User: What is the target, and where does the antibody sit on it?

Model: It is a bacterial protein of the nuclear transport factor 2 family. The site spans alanine-rich helices and neighbouring loops, with charged residues among them.

User: The binder is an Fv, with heavy (HC) and light (LC) chains.

Target sequence: MGFGWGIAVDAADRNTGQLTEAAFQAWLEGYKAAWENGDPDAVTALFAGDAAYRETPFRPAMQGRDEIRDYWRAGAQDAQREVSFGYEIWAVSGAVGICRWWARFQRVKDGERVELDGVFRCVFGESGEGVPLCRSLEEWWHRRTL

Starting binder: VH: QVQLQQSGADLVRPGASVKLSCTASGFDLTDDEMHWVKQRPEQGLEWIGRINPGSGDAKYAPKFQDKATLTADTSSNTAYLQLSSLTSEDTAVYYCGRLEAFVSWGQGTTLTVSS VL: DIVMTQSQKLMSTSVGDRVSITCKASQIIYNMVAWYQQKPGQSPKPLIYLGTLRLTGVPDRFTGSGSGTDFTLTINNVQSDDLADYFCLQLIKDTLTFGAGTKLELK

A model of the two together, with the target as the first chain:
Amino acid sequence: MGFGWGIAVDAADRNTGQLTEAAFQAWLEGYKAAWENGDPDAVTALFAGDAAYRETPFRPAMQGRDEIRDYWRAGAQDAQREVSFGYEIWAVSGAVGICRWWARFQRVKDGERVELDGVFRCVFGESGEGVPLCRSLEEWWHRRTL
Amino acid sequence: QVQLQQSGADLVRPGASVKLSCTASGFDLTDDEMHWVKQRPEQGLEWIGRINPGSGDAKYAPKFQDKATLTADTSSNTAYLQLSSLTSEDTAVYYCGRLEAFVSWGQGTTLTVSS
Amino acid sequence: DIVMTQSQKLMSTSVGDRVSITCKASQIIYNMVAWYQQKPGQSPKPLIYLGTLRLTGVPDRFTGSGSGTDFTLTINNVQSDDLADYFCLQLIKDTLTFGAGTKLELK
Repeated sequence: MGFGWGIAVDAADRNTGQLTEAAFQAWLEGYKAAWENGDPDAVTALFAGDAAYRETPFRPAMQGRDEIRDYWRAGAQDAQREVSFGYEIWAVSGAVGICRWWARFQRVKDGERVELDGVFRCVFGESGEGVPLCRSLEEWWHRRTL
Repeated sequence: QVQLQQSGADLVRPGASVKLSCTASGFDLTDDEMHWVKQRPEQGLEWIGRINPGSGDAKYAPKFQDKATLTADTSSNTAYLQLSSLTSEDTAVYYCGRLEAFVSWGQGTTLTVSS
Repeated sequence: DIVMTQSQKLMSTSVGDRVSITCKASQIIYNMVAWYQQKPGQSPKPLIYLGTLRLTGVPDRFTGSGSGTDFTLTINNVQSDDLADYFCLQLIKDTLTFGAGTKLELK
């Protein structure tokens, strides 16, 4: 106990689903590395086994690591090259991280240069005792051709 | 509150089989994959495999492919490691854990194989 | 499989020293490494996740660094409570592999 305060030490020491900015930062560095290197295995390591990945609000989310891996294999690995990715954390609240992100890449098929600028809303696991895996990713983005 | 409680120490004879248990509390076993790790003093930590408790799918390190069988019972929130054809090389402490989240390990089960 | 190599099996140190424990991956794993501490008779305790993220309750004298294939766990101002085995683990493949460990002992 503290000096006569009688504080519940467990509440002060627990990491019960609380996302920190440092944890979100480390996760986003992993995401950046995965995309810039076109590596579907690296990205699926950042997601829970039952994670939902909603690339656009207008289509159903991908469910689970296999669908996420397939999406990334077709996109980041096979269809894009010379990827650069940046981000700026906007908020961390409870189990949720929100960031602005931007990316540039060249399409392998036709050499078209693309720029994306968007927002991630990431929800991390509630098990809380370690670095959370992402359980839900939603993104909104704008696209332009350069 | 989140805990992995492993079965108690076991002493078995060479050639027998054993089934070690790992019971989750404070979370649903199907929320994560469950990993198993073997530790002998001179060998460090060796990954045995992992199971997806929801689907029953398991994956094994090549060294353990013919030694270990991973199962799970979602109704009892318990994962199992079965080891077959035991030899003295199987004498070790066995841990279960949620290694992908790196949050929780069980306390370990000491298995002694003695002739 | 990705082999994680800790080239030093044993390191001798003194209280107050700075110690660096290294780990090398056989292929690029970006920042996807974790570090564990294990004391005699205890379960492994996670310290560092994704290369640099200290878990809750881990003293700030523990720092992780490196990326790609070469990773370092640094302990500043070593305390007697830090005398333990230290292991790295790759996080990128679903067939997990550990380094063989580095024992930190007092001179």

Model: All structures and binding effects here are computed, not measured. Numbering is sequential along each chain. Binder residues carry HC or LC, and unprefixed residues are the target's. Each variant is built on the running best and compared with it.

User: What do HC V103G and S104G do to binding?

Model: They weaken predicted binding. In CDR-H3, HC Val103 rests against Glu129 and Gly130, while HC Ser104 has no lasting contact. The glycines only graze that target loop. Lost packing and added flexibility may outweigh new contacts elsewhere with Arg135 and Arg65.

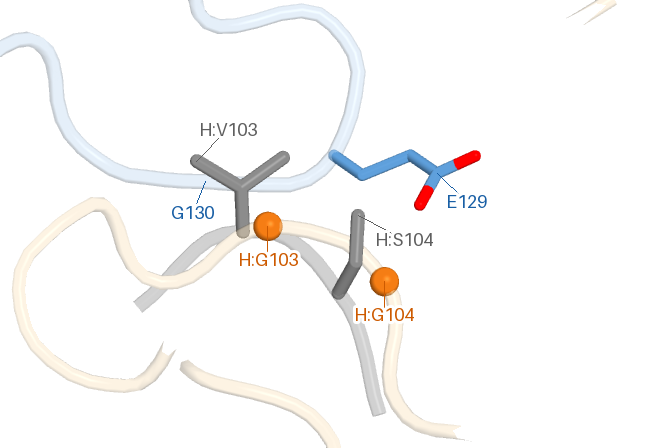
HC V103G and S104G near Glu129 and Gly130, with the old binder overlaid on the new pose, old side chains gray, new ones orange and target residues blue. The close-ups each come from a single predicted structure, whose polar contacts are dashed; some don't hold up in repeat predictions, and the text doesn't count them.

User: Gain, loss or no change from LC Y49I, L50H, L55F and I92L?

Model: A large predicted loss. Originally, LC Tyr49 and LC Leu55 cover Val131, LC Leu50 meets Ala26, and LC Ile92 meets Ala42. The variant cannot be placed reliably, perhaps because so much nonpolar surface changes together.

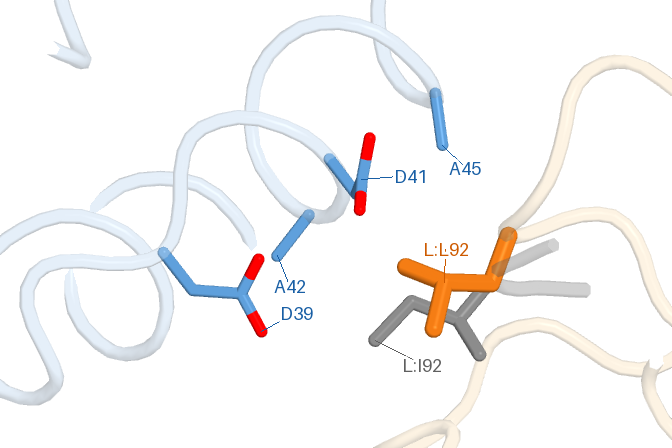
LC I92L beside Asp39, Asp41, Ala42 and Ala45.

User: Is HC V103L likely to gain or lose affinity?

Model: Likely neither; predicted affinity holds. Leucine keeps Glu129 and exchanges Gly130 for Val131. Extra packing elsewhere may offset the loss of HC Glu100's salt bridge to Arg65. The edit is not kept.

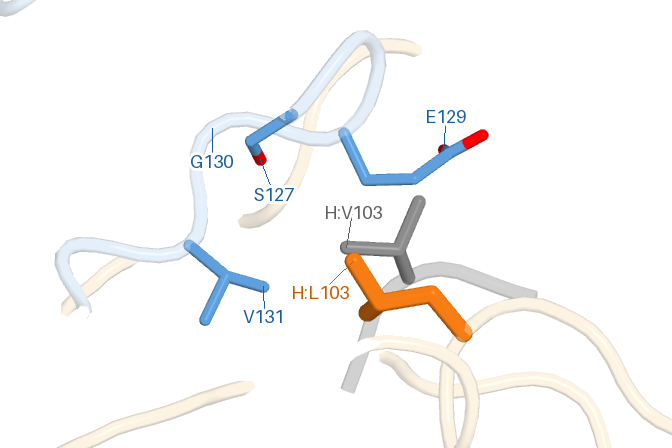
HC V103L beside Glu129, Gly130 and Val131.

User: If we swap in LC L50M, does the binder hold on any differently?

Model: Yes, it is predicted to lose hold. In CDR-L2, methionine keeps leucine's contact with Ala26 and also reaches Trp27 and Pro132, but LC Met32 loses Gly30 and Ala42. The longer side chain may unsettle neighbouring packing.

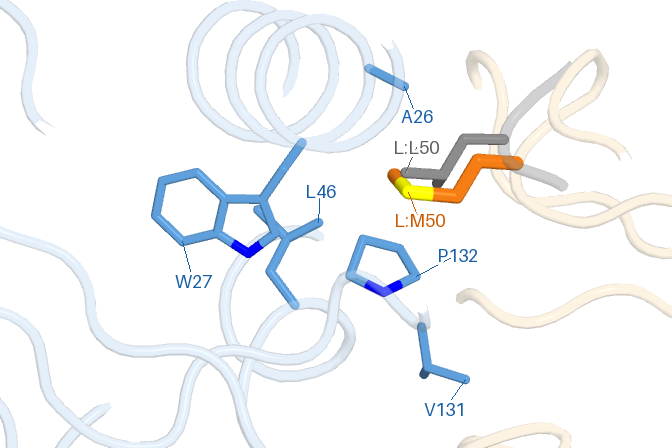
LC L50M among Ala26, Trp27 and Pro132.

User: Is HC E33D expected to increase affinity?

Model: Yes, an increase is expected, and this becomes the running best. The shorter CDR-H1 acid gives up a salt bridge and only brushes Arg65, while HC Asp32 gains a hydrogen bond to Gly49's backbone. The loop may settle better, though the contacts do not fully explain the gain.

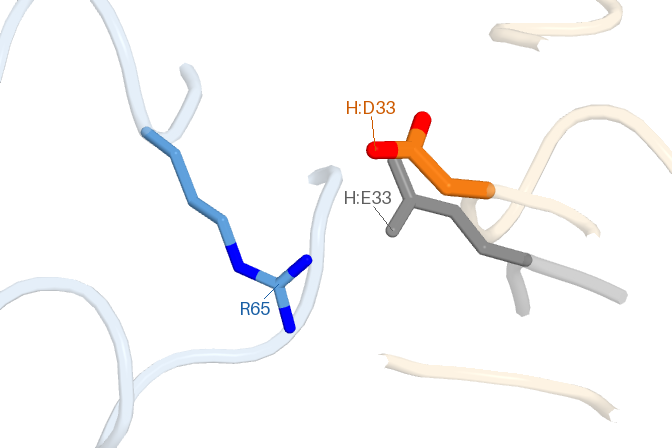
HC E33D beside Arg65.

User: What do LC L55R and I92N do to affinity?

Model: They lower predicted affinity sharply. LC Arg55 trades packing on Gly130 and Val131 for a salt bridge and hydrogen bond with Glu129. In CDR-L3, LC Asn92 keeps Ala42 but loses Asp41. Like charges also meet: HC Arg50 nears Arg69, and HC Asp57 nears Asp66. The new polar bonds apparently cannot compensate.

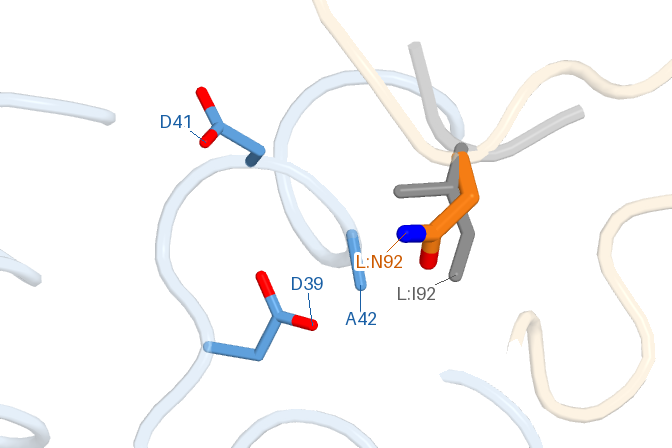
LC I92N beside Asp39, Asp41 and Ala42.

User: What do HC D31E and L99R do to binding?

Model: They strengthen predicted binding, and both are carried forward. HC Asp31 sits near the like-charged Asp50 and Glu126, whereas the longer glutamate forms a salt bridge with Arg135 and a backbone hydrogen bond with Asp50. In CDR-H3, HC Arg99 trades Leu133 for Arg65, despite their shared charge. Better charge pairing in CDR-H1 is a plausible cause, but neither edit is tested alone.

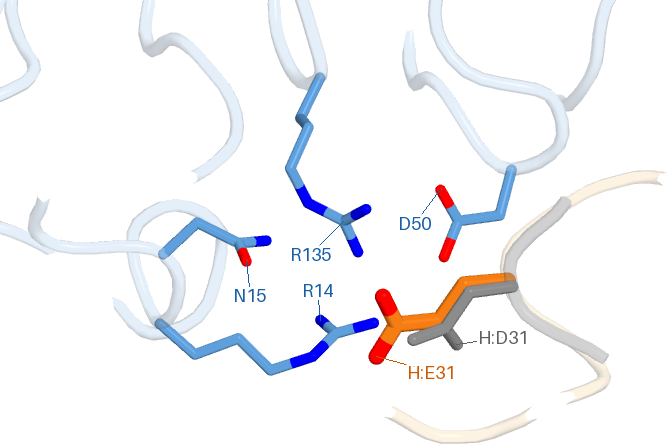
HC D31E near Asp50 and Arg135.

User: Gain, loss or no change from HC E100L with LC Y49F, L91V and I92F?

Model: A large computed loss. HC Leu100 exchanges Leu133 for Ala45, while LC Phe49 and LC Val91 keep the old contacts. The bulkier LC Phe92 swaps Asp41 for Asn37. LC Tyr30 loses its hydrogen bond to Asp39, and LC Asp94 approaches Asp41, suggesting a poorer fit at this acidic patch.

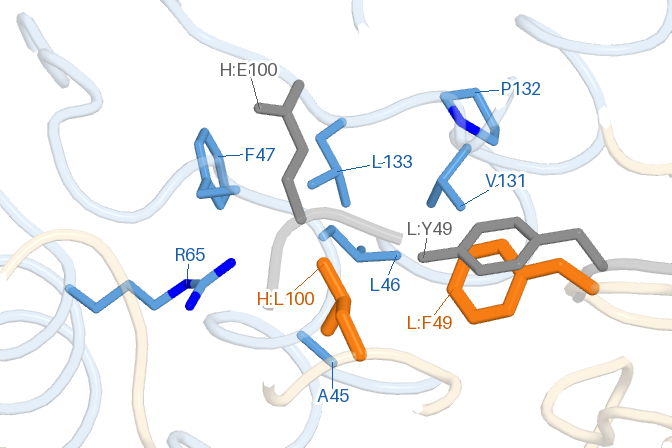
LC Y49F and HC E100L near Ala45, Val131, Pro132 and Leu133.

User: Is HC R99W with LC I92Y likely to gain or lose affinity?

Model: It is predicted to lose affinity. Tryptophan removes the charge conflict with Arg65 and adds Ala45. Tyrosine keeps Asp41 and Ala42 and hydrogen-bonds to Asp39. These contacts look favourable and do not explain the loss.

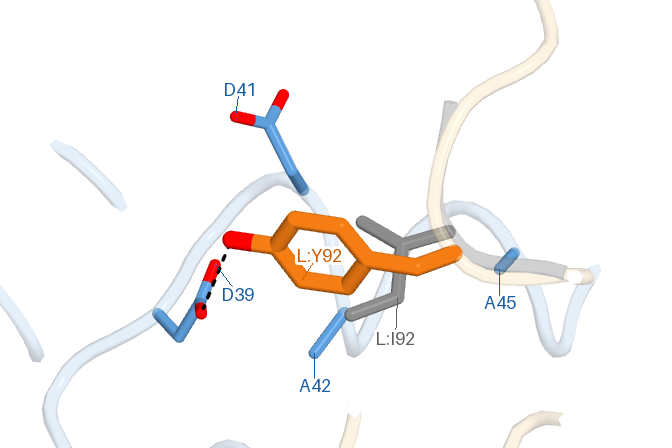
LC I92Y beside Asp39, Asp41 and Ala42.

User: With LC Y30K and T56I, does the binder hold on any differently?

Model: Yes, its modelled hold is far weaker, and no dependable pose emerges. In CDR-L1, LC Tyr30 lies against Ala33, Asn37 and Ala42 and hydrogen-bonds to Asp39. LC Thr56 bonds to Glu129's backbone. Both hydroxyl groups disappear, but either edit could be responsible.

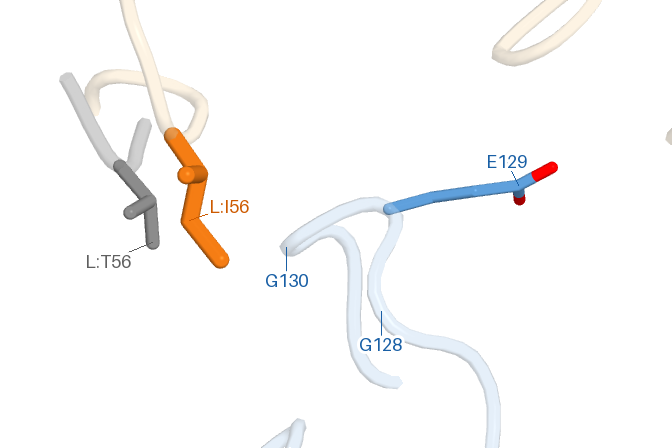
LC T56I beside Gly128, Glu129 and Gly130.

User: Is HC A101S with LC L50F, L55F and L91F expected to increase affinity?

Model: No; a large decrease is expected. HC Ser101 and LC Phe55 retain Val131, LC Phe91 still only skims Ala45, and LC Phe50 adds Trp27 and Val131. However, HC Asp32 loses its bonds to Gly49 and Arg65. The added rings may nudge the heavy chain out of position.

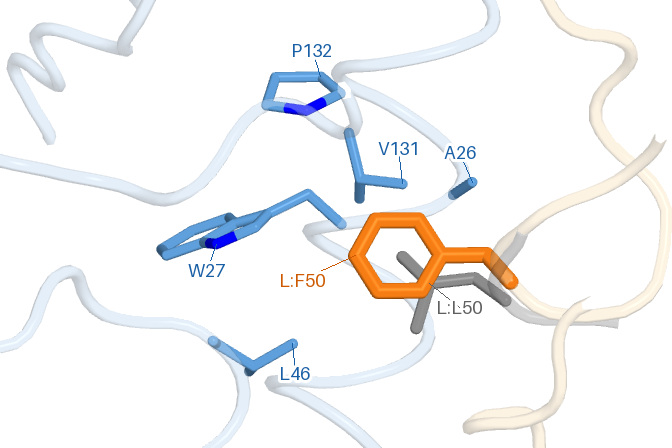
LC L50F among Ala26, Trp27, Leu46 and Val131.

User: What do HC E31Y and E100Y with LC Y30V and Y49M do to affinity?

Model: They greatly lower predicted affinity. HC Glu31's salt bridge to Arg135 becomes impossible, and the side chains meeting Leu133, Asp39 and Val131 all change. The new placement is too uncertain to interpret.

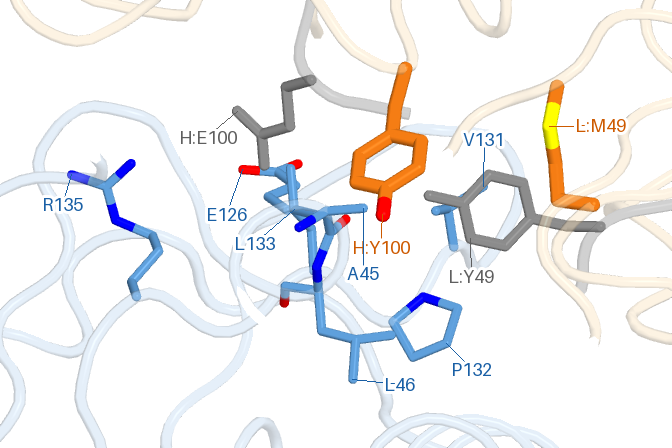
HC E100Y and LC Y49M, overlaid on the earlier pose, near Val131, Pro132 and Leu133.

User: What do HC E100R and V103A with LC L53K and I92M do to binding?

Model: They weaken predicted binding severely, leaving no trustworthy pose. Beforehand, HC Glu100 meets Leu133, HC Val103 meets Glu129, and LC Ile92 meets Asp41 and Ala42. LC Leu53 lies on Ala22, Ala23 and Pro132. Putting positive charges against nonpolar patches may be costly, though no edit is isolated.

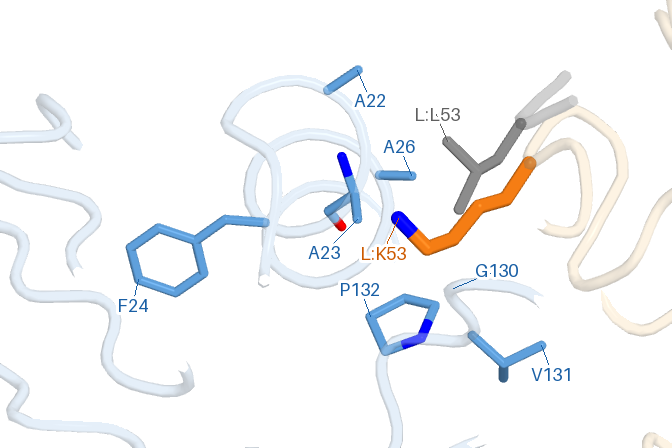
LC L53K, overlaid on the earlier pose, near Ala22, Ala23 and Pro132.

User: Gain, loss or no change from HC G54K, E100P and V103T with LC Y30G?

Model: A predicted gain, and all four join the running best. HC Lys54, in CDR-H2, makes no stable contact, like the glycine before it. HC Pro100 keeps Leu133, and HC Thr103 adds Val131 to Glu129. LC Gly30 gives up nearly all of tyrosine's contacts, but the pose shifts: LC Ile28's backbone hydrogen-bonds to Asn37, and LC Asn31 to the backbone of the target's Gly30. Removing the ring may let CDR-L1 approach, and proline may stiffen CDR-H3, but the credit cannot be divided.

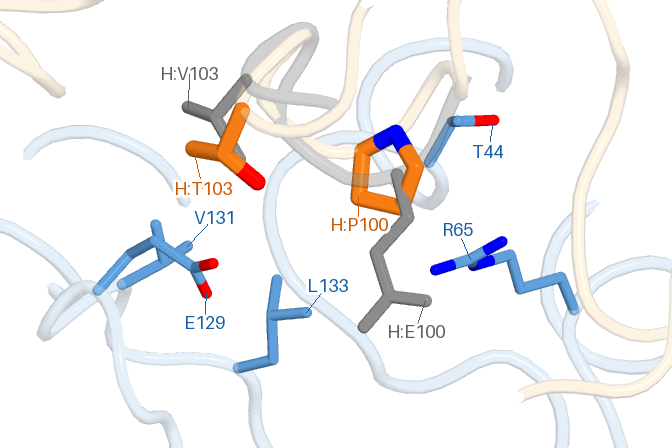
HC E100P and V103T near Glu129, Val131 and Leu133, with the old binder overlaid on the new pose.

User: Is LC L91D likely to gain or lose affinity?

Model: A loss is predicted. Leucine lightly touches Ala42 and Ala45, and aspartate only Ala45. Meanwhile, LC Met32 loses Ala42, and hydrogen bonds from LC Arg54 to Val9 and LC Asp94 to Thr44 vanish. An unpaired charge probably suits this nonpolar spot poorly.

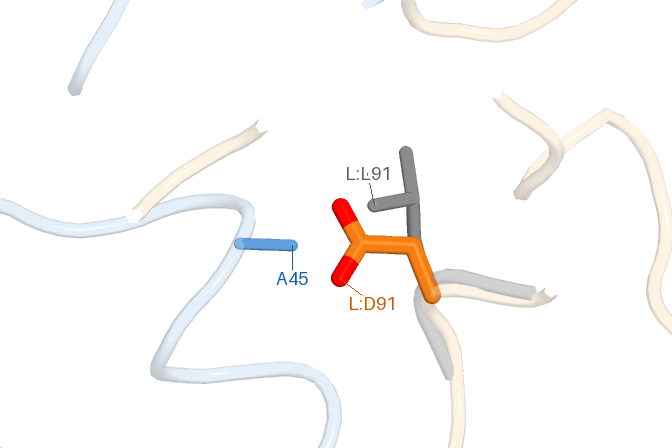
LC L91D beside Ala45.

User: With HC D32E and LC Y49L, R54L and I92Q, does the binder hold on any differently?

Model: Yes, it is predicted to hold far less well. HC Glu32 preserves the Arg65 salt bridge, but LC Leu49 loses Pro132 and the hydrogen bond to Ala45. LC Leu54 loses arginine's links to Val9, Asp10 and Ala11, and LC Gln92 loses Ala33 and Asn37. This thinner light-chain interface probably explains the drop.

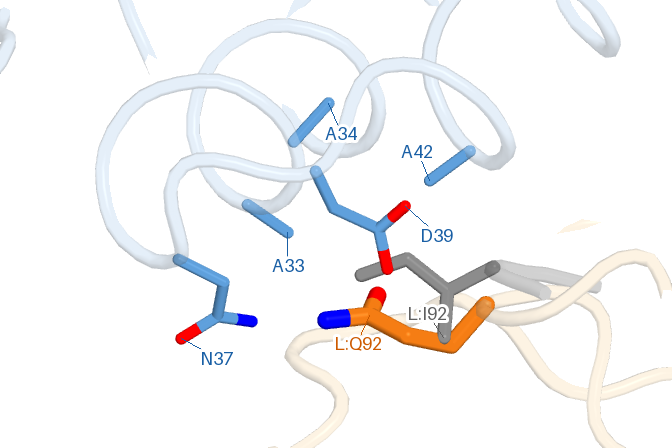
LC I92Q among Ala33, Asn37, Asp39 and Ala42.

User: Which design is best overall?

Model: The one carrying HC D31E, E33D, G54K, L99R, E100P and V103T with LC Y30G. It is predicted to bind far better than the start, and its interface is modelled with confidence.

Final sequence: VH: QVQLQQSGADLVRPGASVKLSCTASGFDLTEDDMHWVKQRPEQGLEWIGRINPKSGDAKYAPKFQDKATLTADTSSNTAYLQLSSLTSEDTAVYYCGRRPAFTSWGQGTTLTVSS VL: DIVMTQSQKLMSTSVGDRVSITCKASQIIGNMVAWYQQKPGQSPKPLIYLGTLRLTGVPDRFTGSGSGTDFTLTINNVQSDDLADYFCLQLIKDTLTFGAGTKLELK

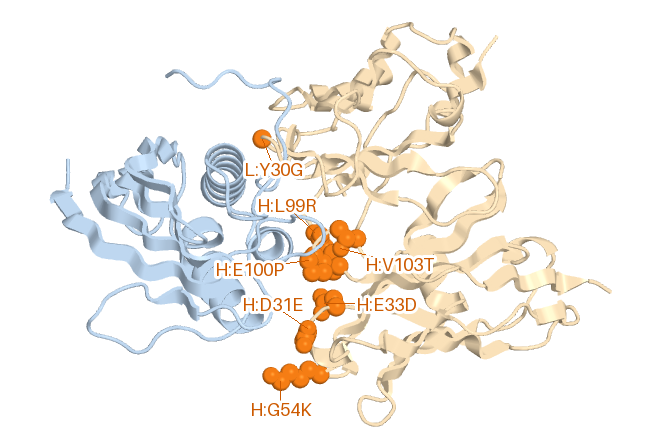
The whole final complex, with the target pale blue, the binder pale orange and side chains that differ from the start as orange spheres.

User: What does this target want from a binder?

Model: The predictions favour moderately sized nonpolar side chains against the helices, at LC Met32, Leu50, Leu53 and Ile92. LC Tyr49 both packs against Val131 and Pro132 and hydrogen-bonds to Ala45's backbone. Every variant replacing LC Tyr49 or LC Ile92 fares worse, although always alongside other edits.

Around that core, they favour complementary charges: HC Asp32 with Arg65, LC Arg54 with Asp10, LC Asp60 with Arg14, LC Lys93 with Asp39, and LC Asp94 with Arg69. The small polar LC Asn31 and LC Thr56 bond to target backbone, while the compact HC Pro100 and HC Thr103 meet the loop from Glu129 to Leu133. Aspartate is preferred to glutamate at HC position 33.

They argue against added aromatic bulk in CDR-L2 and CDR-L3, methionine at LC position 50, an acid at LC position 91, and paired glycines at HC positions 103 and 104. Extra contacts at one residue can come at its neighbours' expense, so the fit of the whole interface is the better guide.